Designing a minibinder against a bacterial MaoC-like protein

The target is a bacterial MaoC-like domain-containing protein. Its binding site lies mainly on beta strands, with contributions from a helix and several loops.

Target sequence: MSRMREKAAQGLKAGDVFTVTRTFSQTETEAFGELTRDYNPVHYDPEFAGVRGFPQLILHGLLTAGMVCEVGGQLAWLATGMDFRFRGPVFFGDTITCTVTVTSVDQRGWAKAEALYTNQDGAVVVSAKMEGQLPRGEAQARLQERLEHGDPYNPLR

Starting binder sequence: RADRAGRYTPEEIAKLKVTAKIADKMAKEAKAKGPSKENREDEEMFLRFRDTNQAIVDAWEKLQ

Predicted starting complex, target first:
């Protein structure tokens, strides 16, 4: 059982912090482009990226931003709003740490969070705000029951 | 919270320390850009990240 899934089962509070770290490859970028059909030349054509002012190809913004989905998925978060601000480029081979801070949780399980994405050089490449509902009542009970039976749909352990 | 601090690994704490330092720098940079709504909102967000992350680090270190 993942540490994030355990914390979700125990309940979340304002001030809880989660981190995930990934290194992104060109293969992952190409797979994301095929899935989303985002064929912006800045992701594929080094000369076009150069004209746009980048020294090399850049990742799709939403691929990087999607790192919050690892956190949200482990927390069983039902997102109702996300606001991303793309602050700098992410290059193939970059290592990104996404730090998510829960800023509020009400008694109905409605939560807000913020995320800061930093690269290996100490630059902030994305910032985000999120809102949605954490599991409660029957949804929380079902999650707890699944966790007691090995968390069968979660390959993150 | 000391209770929450016990729920973090040393590797997580190391990342929170780095994030807090970066957030502090970014808050100063946002303030230096001048008094716009966007710059103030950025500064406030970065200060929240610094303070929240550093508070966890500080509590964790007291338990060691």
């Amino acid at each position: 059982m993942s540490r994030m899934r355990e914390k979700a089962a125990q309940g979340l509070k304002a001030g809880d912090v989660f981190t995930v770290t990934r290194t992104f490859s060109q293969t992952e970028t190409e797979a994301f482009g095929e899935l989303t059909r985002d064929y912006n030349p800045v992701h594929y054509d080094p000369e076009f990226a150069g004209v746009r002012g980048f020294p090399q190809l850049i990742l799709h913004g939403l691929l990087t931003a999607g790192m919050v989905c690892e956190v949200g998925g482990q927390l069983a978060w039902l997102a109702t709003g996300m606001d991303f601000r793309f602050r700098g480029p992410v290059f193939f081979g970059d290592t990104i740490t996404c730090t998510v801070t829960v800023t509020s949780v009400d008694q109905r399980g409605w939560a807000k969070a913020e995320a800061l994405y930093t690269n290996q050089d100490g630059a902030v490449v994305v910032s985000a705000k999120m809102e949605g509902q954490l599991p409660r009542g029957e949804a929380q009970a079902r999650l707890q029951e699944r966790l007691e039976h090995g968390d069968p749909y979660n390959p993150l352990r | 919270r000391a209770d929450r601090a016990g729920r973090y690994t040393p590797e997580e704490i190391a990342k929170l320390k780095v994030t807090a330092k970066i957030a502090d720098k970014m808050a100063k940079e946002a303030k230096a850009k001048g008094p716009s709504k966007e710059n103030r909102e950025d500064e406030e967000m970065f200060l929240r990240f610094r303070d929240t992350n550093q508070a966890i680090v500080d509590a964790w270190e007291k338990l060691q």

The target's strands present threonines, nonpolar V17 and L116, and charged D16, E114 and K129. Its basic residues R3 and K7 are helical, while K13 and R87 lie in loops. The 64-residue binder has an N-terminal loop and two helices. Every structure and binding outcome here is computed rather than measured. Each mutant is made from, and compared with, the working design, meaning the best so far.

1. Problem: How does R1S affect the modelled bound state? Solution: The bound state is predicted to be stabilised, and R1S is carried forward. At the tip of the binder's loop, R1 only grazes target K13. S1 makes a backbone-to-backbone hydrogen bond with target G15 and a backbone hydrogen bond to D16, while binder R4 gains a bond to the backbone of target G11. A small, neutral residue probably lets the loop settle closer.

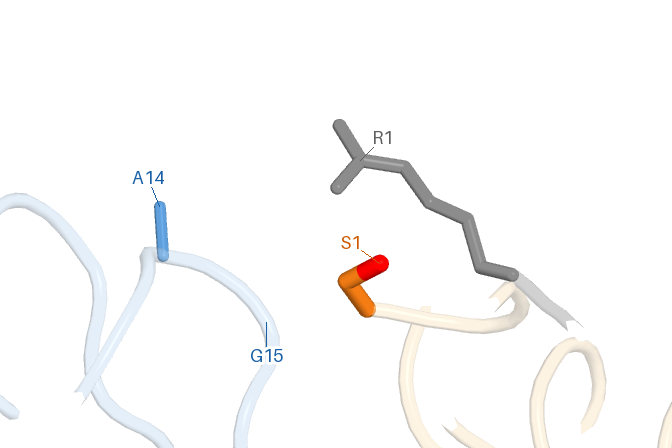
R1S near target A14 and G15, with the old binder laid onto the new pose, the old side chain gray, the new one orange and target residues blue. Throughout, dashed lines are the polar contacts of just the one model drawn; the text counts only contacts that most of the models share.

2. Problem: What is the binding consequence of L16E+F49E? Solution: Predicted binding is greatly reduced. Binder L16, in helix 1, normally rests on target V17, and binder F49, in helix 2, covers target T99, E114, A115 and L116. The mutant cannot be placed reliably on the target. Burying negative charges, particularly beside target E114, is probably costly, although neither mutation is tested alone.

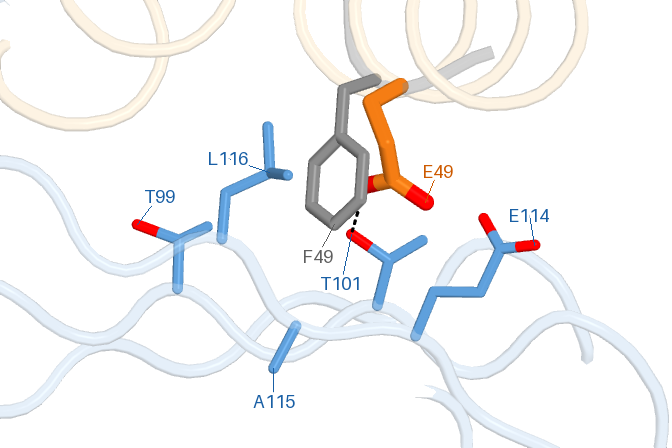
F49E with target T99, T101, E114, A115 and L116.

3. Problem: Is the binder expected to bind better with R48V? Solution: No, predicted binding is worse. R48, in binder helix 2, forms a salt bridge with target E114, whereas valine scarcely reaches target T101, T103 or E114. The bridge appears to be worth more than relief from the like charge of nearby target K129.

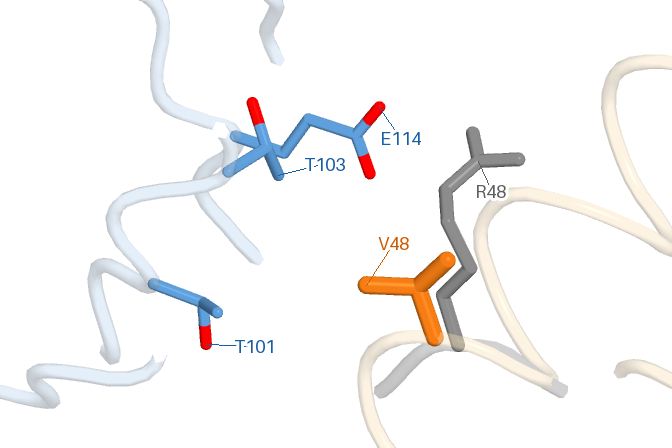
R48V with target T101, T103 and E114.

4. Problem: Is M45H+I56L predicted to bind worse than the working design? Solution: Yes, it is predicted to be far worse. In binder helix 2, M45 lies against target S127 and I56 against target V17. The mutant has no dependable bound arrangement, so its contacts cannot show whether the more polar histidine or the differently branched leucine is responsible.

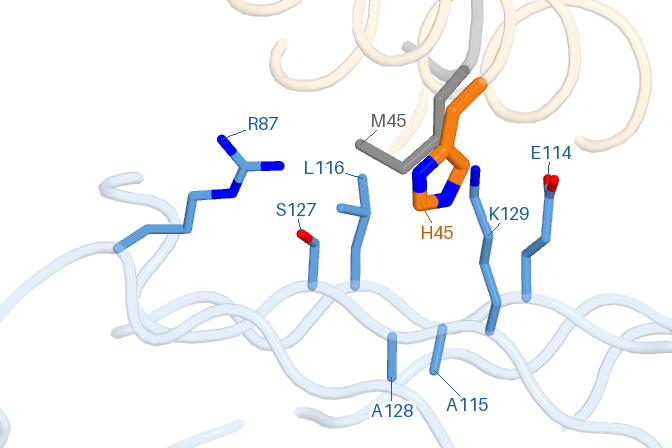
M45H with target R87, E114, L116, S127 and K129.

5. Problem: How would you characterise the impact of Y8F on the bound state? Solution: The modelled complex is destabilised. Y8, in the binder's loop, hydrogen-bonds to the backbone of target V17. Phenylalanine lacks the hydroxyl and only brushes target R3 and V17. The bonds from binder S1 to target G15 and D16, and from binder R4 to target G11, also disappear, suggesting that the hydroxyl helps position the whole loop.

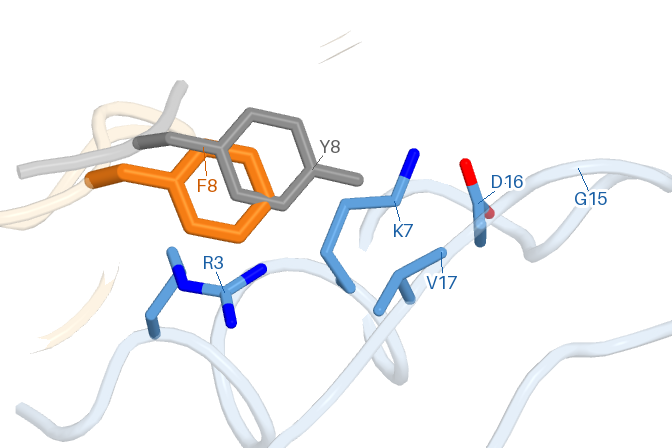
Y8F with target R3, K7, G15, D16 and V17.

6. Problem: How would you summarise the effect of K15R+I22V on binding? Solution: Computed binding is much reduced. In binder helix 1, R15 keeps the lysine's contacts with target T19 and T21, adding a hydrogen bond to target T19 and packing against T97. Binder V22, like isoleucine, touches target T118 and G122. These local contacts do not explain the decline, but the loop's S1 and R4 hydrogen bonds are lost again, which may contribute.

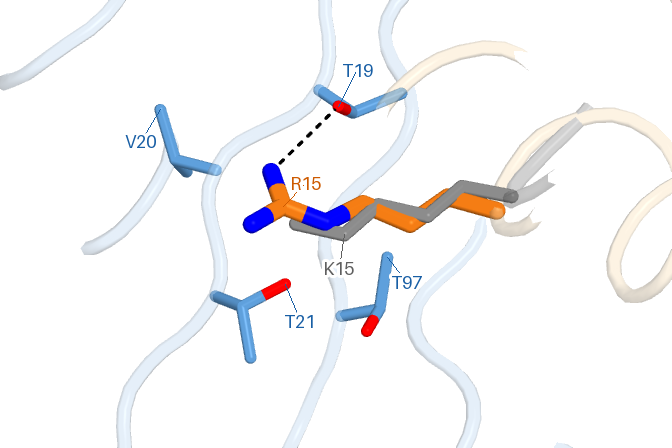
K15R with target T19, V20, T21 and T97.

7. Problem: Does K15Q+A23W improve predicted binding? Solution: No, the prediction is far worse. In binder helix 1, K15 touches target T19 and hydrogen-bonds to T21, while binder A23 hardly meets target L116. No trustworthy placement emerges for the mutant. Tryptophan may be too bulky here, or glutamine may replace lysine poorly, but the effects cannot be separated.

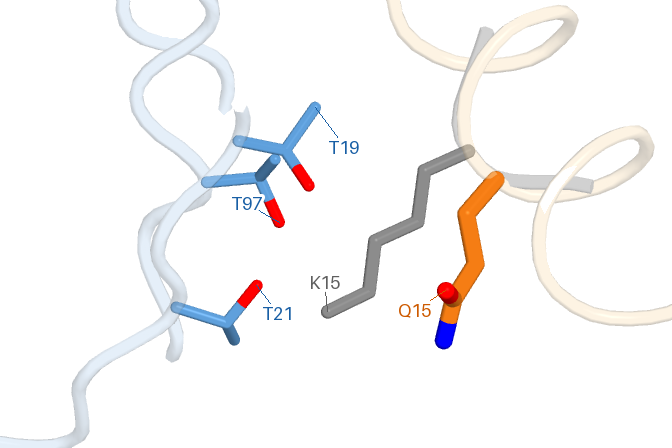
K15Q near target T19, T21 and T97, with the mutant laid onto the earlier design's pose.

8. Problem: Is Y8M+F49M expected to bind worse than the working design? Solution: Yes, modelled binding is worse. Binder M8 loses the hydrogen bond to target V17, and the loop's bonds to target G11, G15 and D16 go too, although binder R4 finds target A14 and G15. In helix 2, M49 keeps the phenylalanine's contacts with target E114, A115 and L116 but loses T99. The resemblance to Y8F points toward the missing hydroxyl, without excluding a cost from F49M.

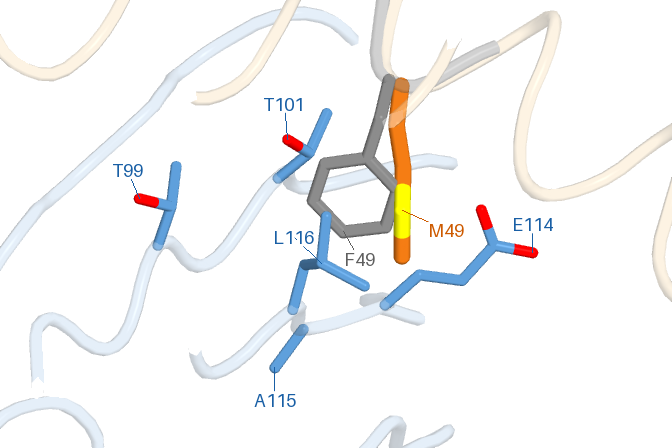
F49M with target T99, T101, E114, A115 and L116.

9. Problem: What does Y8Q+T19L do to the bound state? Solution: It is predicted to be strongly destabilised. Binder Q8 gives up the bond to target V17 and makes no lasting contact, and the S1 and R4 hydrogen bonds vanish as well. In binder helix 1, L19 still touches target T99 but lacks the threonine's hydrogen bond to it. Each mutation removes a bonding hydroxyl, and either loss could matter.

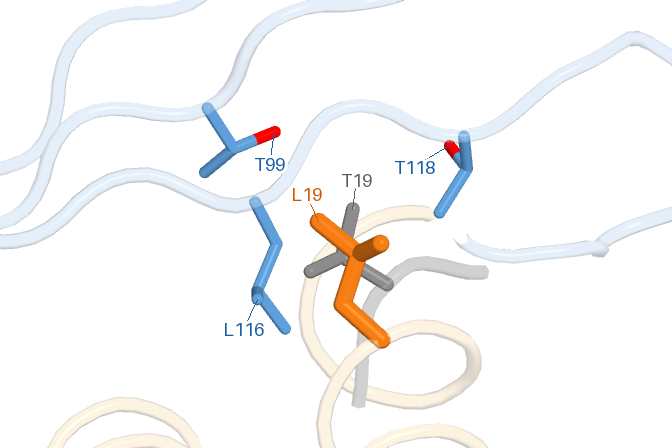
Binder T19L with target T99, L116 and T118.

10. Problem: What is the consequence of R7E+F49I for binding? Solution: Predicted binding is enhanced, and both mutations join the working design. In the binder's loop, E7 keeps the arginine's backbone hydrogen bond to target R3 and its packing against target K7, and adds a salt bridge to that lysine. Binder I49 retains target E114 and L116 but gives up T99 and A115, while binder M45 shifts from target S127 to E114 and K129. Charge matching is a plausible source of the gain, though neither mutation is isolated.

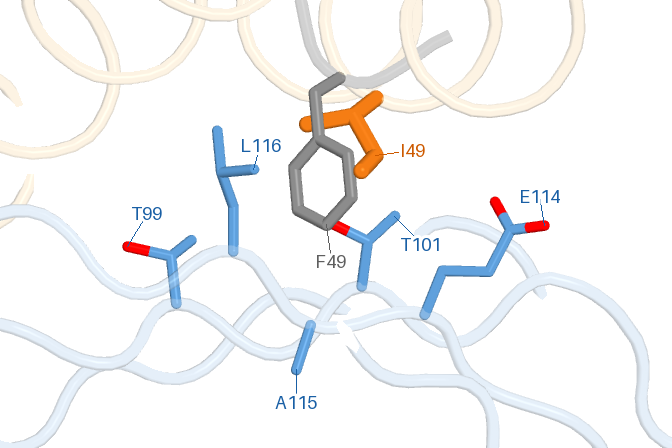
F49I with target T99, T101, E114, A115 and L116.

11. Problem: Does the modelled binder bind better with M45R? Solution: No, it is predicted to bind far worse. M45, in binder helix 2, nestles against target E114 and K129. Arginine still touches E114 and hydrogen-bonds to target S127, but brings a positive charge close to target R87. Repulsion and the loss of methionine's fit probably outweigh the new bond.

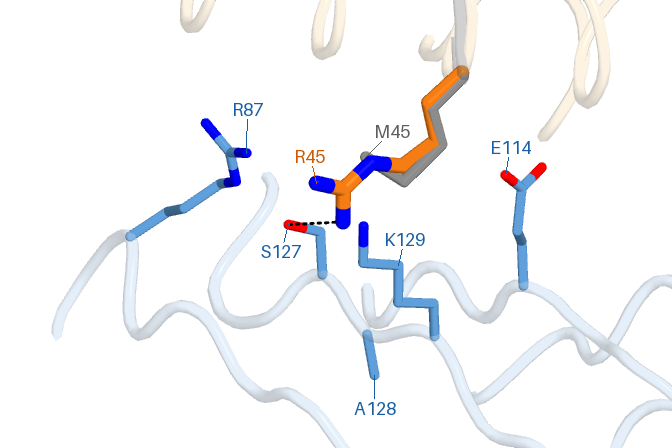
M45R with target R87, E114, S127, A128 and K129.

12. Problem: Is R4D+I22A predicted to bind worse than the working design? Solution: No, predicted binding is better, and both mutations are kept. In the binder's loop, R4 pairs with target D16 but sits near the positive target K7 and K13. D4 reverses this, forming salt bridges with those lysines while lying near the like charge of D16. In helix 1, A22 largely withdraws from target T118 and G122, while binder K15, T19 and M26 gain packing against target T97, L116 and R87, respectively. Better charge pairing, a resettled helix or both may be responsible.

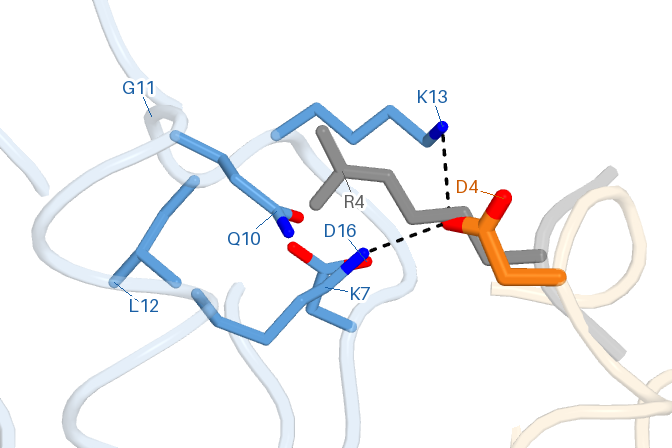
R4D with target K7, G11, K13 and D16.

13. Problem: How would you describe the impact of N53L on the bound state? Solution: The computed complex is destabilised. N53, in binder helix 2, touches target V17 and hydrogen-bonds to T101. Leucine keeps V17 and reaches target T99, but cannot make that bond. Binder K15 and L16 also lose their packing against target T19 and V17, respectively. A polar amide seems to suit this threonine-rich surface better than added nonpolar bulk.

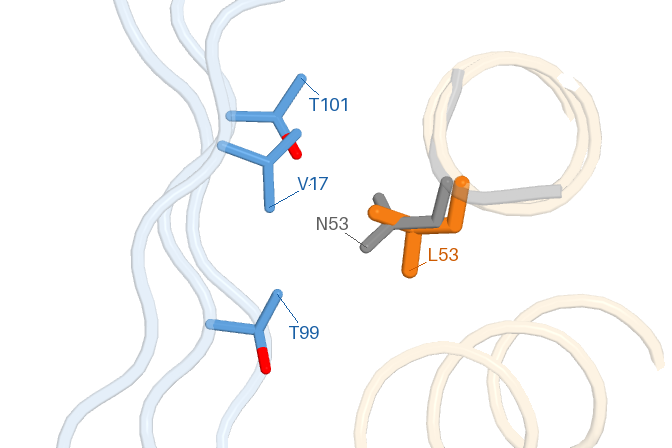
N53L with target V17, T99 and T101.

14. Problem: How would you sum up the binding consequence of D42Q? Solution: Predicted binding is essentially unaltered, and the working design keeps D42. This residue in binder helix 2 forms a salt bridge with target R87, which glutamine replaces with a hydrogen bond. A neutral polar partner apparently serves about as well as a charged one.

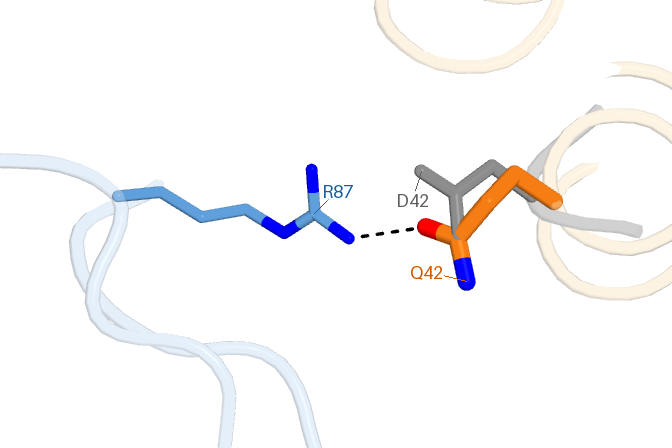
D42Q with target R87.

15. Problem: Is binding expected to be better with S1Y+M45Y? Solution: No, it is expected to be far worse. At the binder's loop tip, Y1 loses the serine's bonds to target G15 and D16 and finds no stable partner. In helix 2, Y45 keeps target E114 and K129, adds packing against S127 and A128, and hydrogen-bonds to the backbones of A115 and A128. Binder M26, however, loses contact with target R87. The released loop tip, the bulky ring at position 45 or both may outweigh the added contacts.

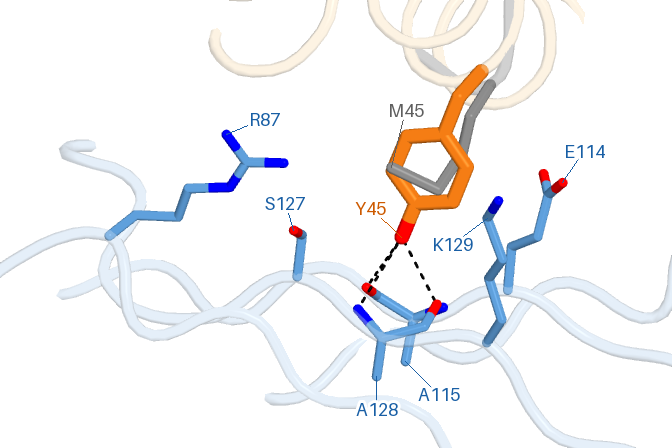
M45Y with target R87, E114, A115, S127, A128 and K129.

16. Problem: Is A23L+R48M computed to bind worse than the working design? Solution: Yes, the prediction is worse. In binder helix 1, L23 presses against target L116, which alanine hardly reaches, but binder F46 and I49 lose their contact with it. In helix 2, M48 trades the salt bridge with target E114 for packing against T103, and binder D42 loses its bridge to target R87. As with R48V, losing the arginine probably hurts, and L23 may also crowd helix 2.

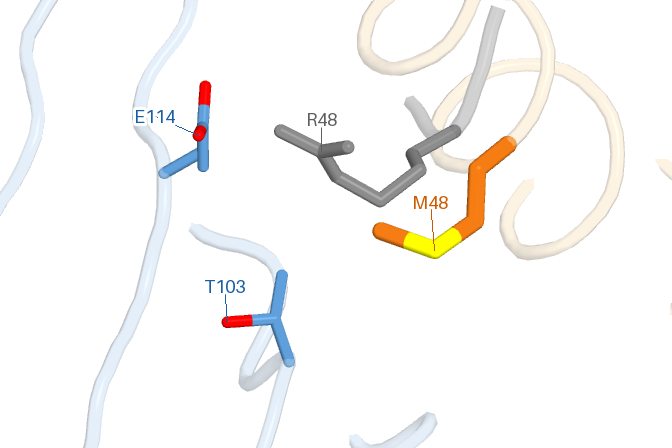
R48M with target T103 and E114.

The best design overall is mutant 12, which carries R1S+R4D+R7E+I22A+F49I and is predicted to bind far better than the starting binder.

Final binder sequence: SADDAGEYTPEEIAKLKVTAKAADKMAKEAKAKGPSKENREDEEMFLRIRDTNQAIVDAWEKLQ

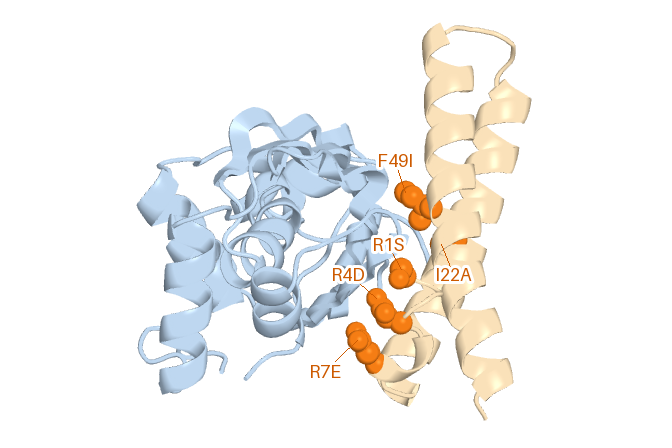
The whole final complex, with the target pale blue, the binder pale orange and side chains that differ from the start shown as orange spheres.

For this target, the predictions favor a binder whose N-terminal loop is held by hydrogen bonds and matched in charge. Small S1 lies along target G15 and D16, and the hydroxyl of binder Y8 reaches the backbone of target V17. Acidic binder D4, E7 and E12 face the target's basic R3, K7 and K13, although the benefit of D4 and E7 is seen only alongside other mutations.

Across the strands, the predictions favor nonpolar packing interspersed with polar partners. Binder L16 and I56 cover target V17, binder F46 and I49 cover target L116, and flexible, neutral M45 lies against target E114 and K129. Alanine suffices at binder positions 22 and 23. Binder K15, T19 and N53 hydrogen-bond to target T21, T99 and T101, respectively. Positive R48 pairs with target E114, and either aspartate or glutamine at binder position 42 suits target R87.

The predictions disfavor removing the binder's Y8 hydroxyl, making R48 or N53 nonpolar, and placing arginine at position 45. Paired mutations also caution against acids at positions 16 and 49, rings at 1 and 45, bulk at 23 and replacing K15. Extra contacts at one position are a poor guide to predicted binding when the loop's hydrogen bonds or the neighbouring packing are lost.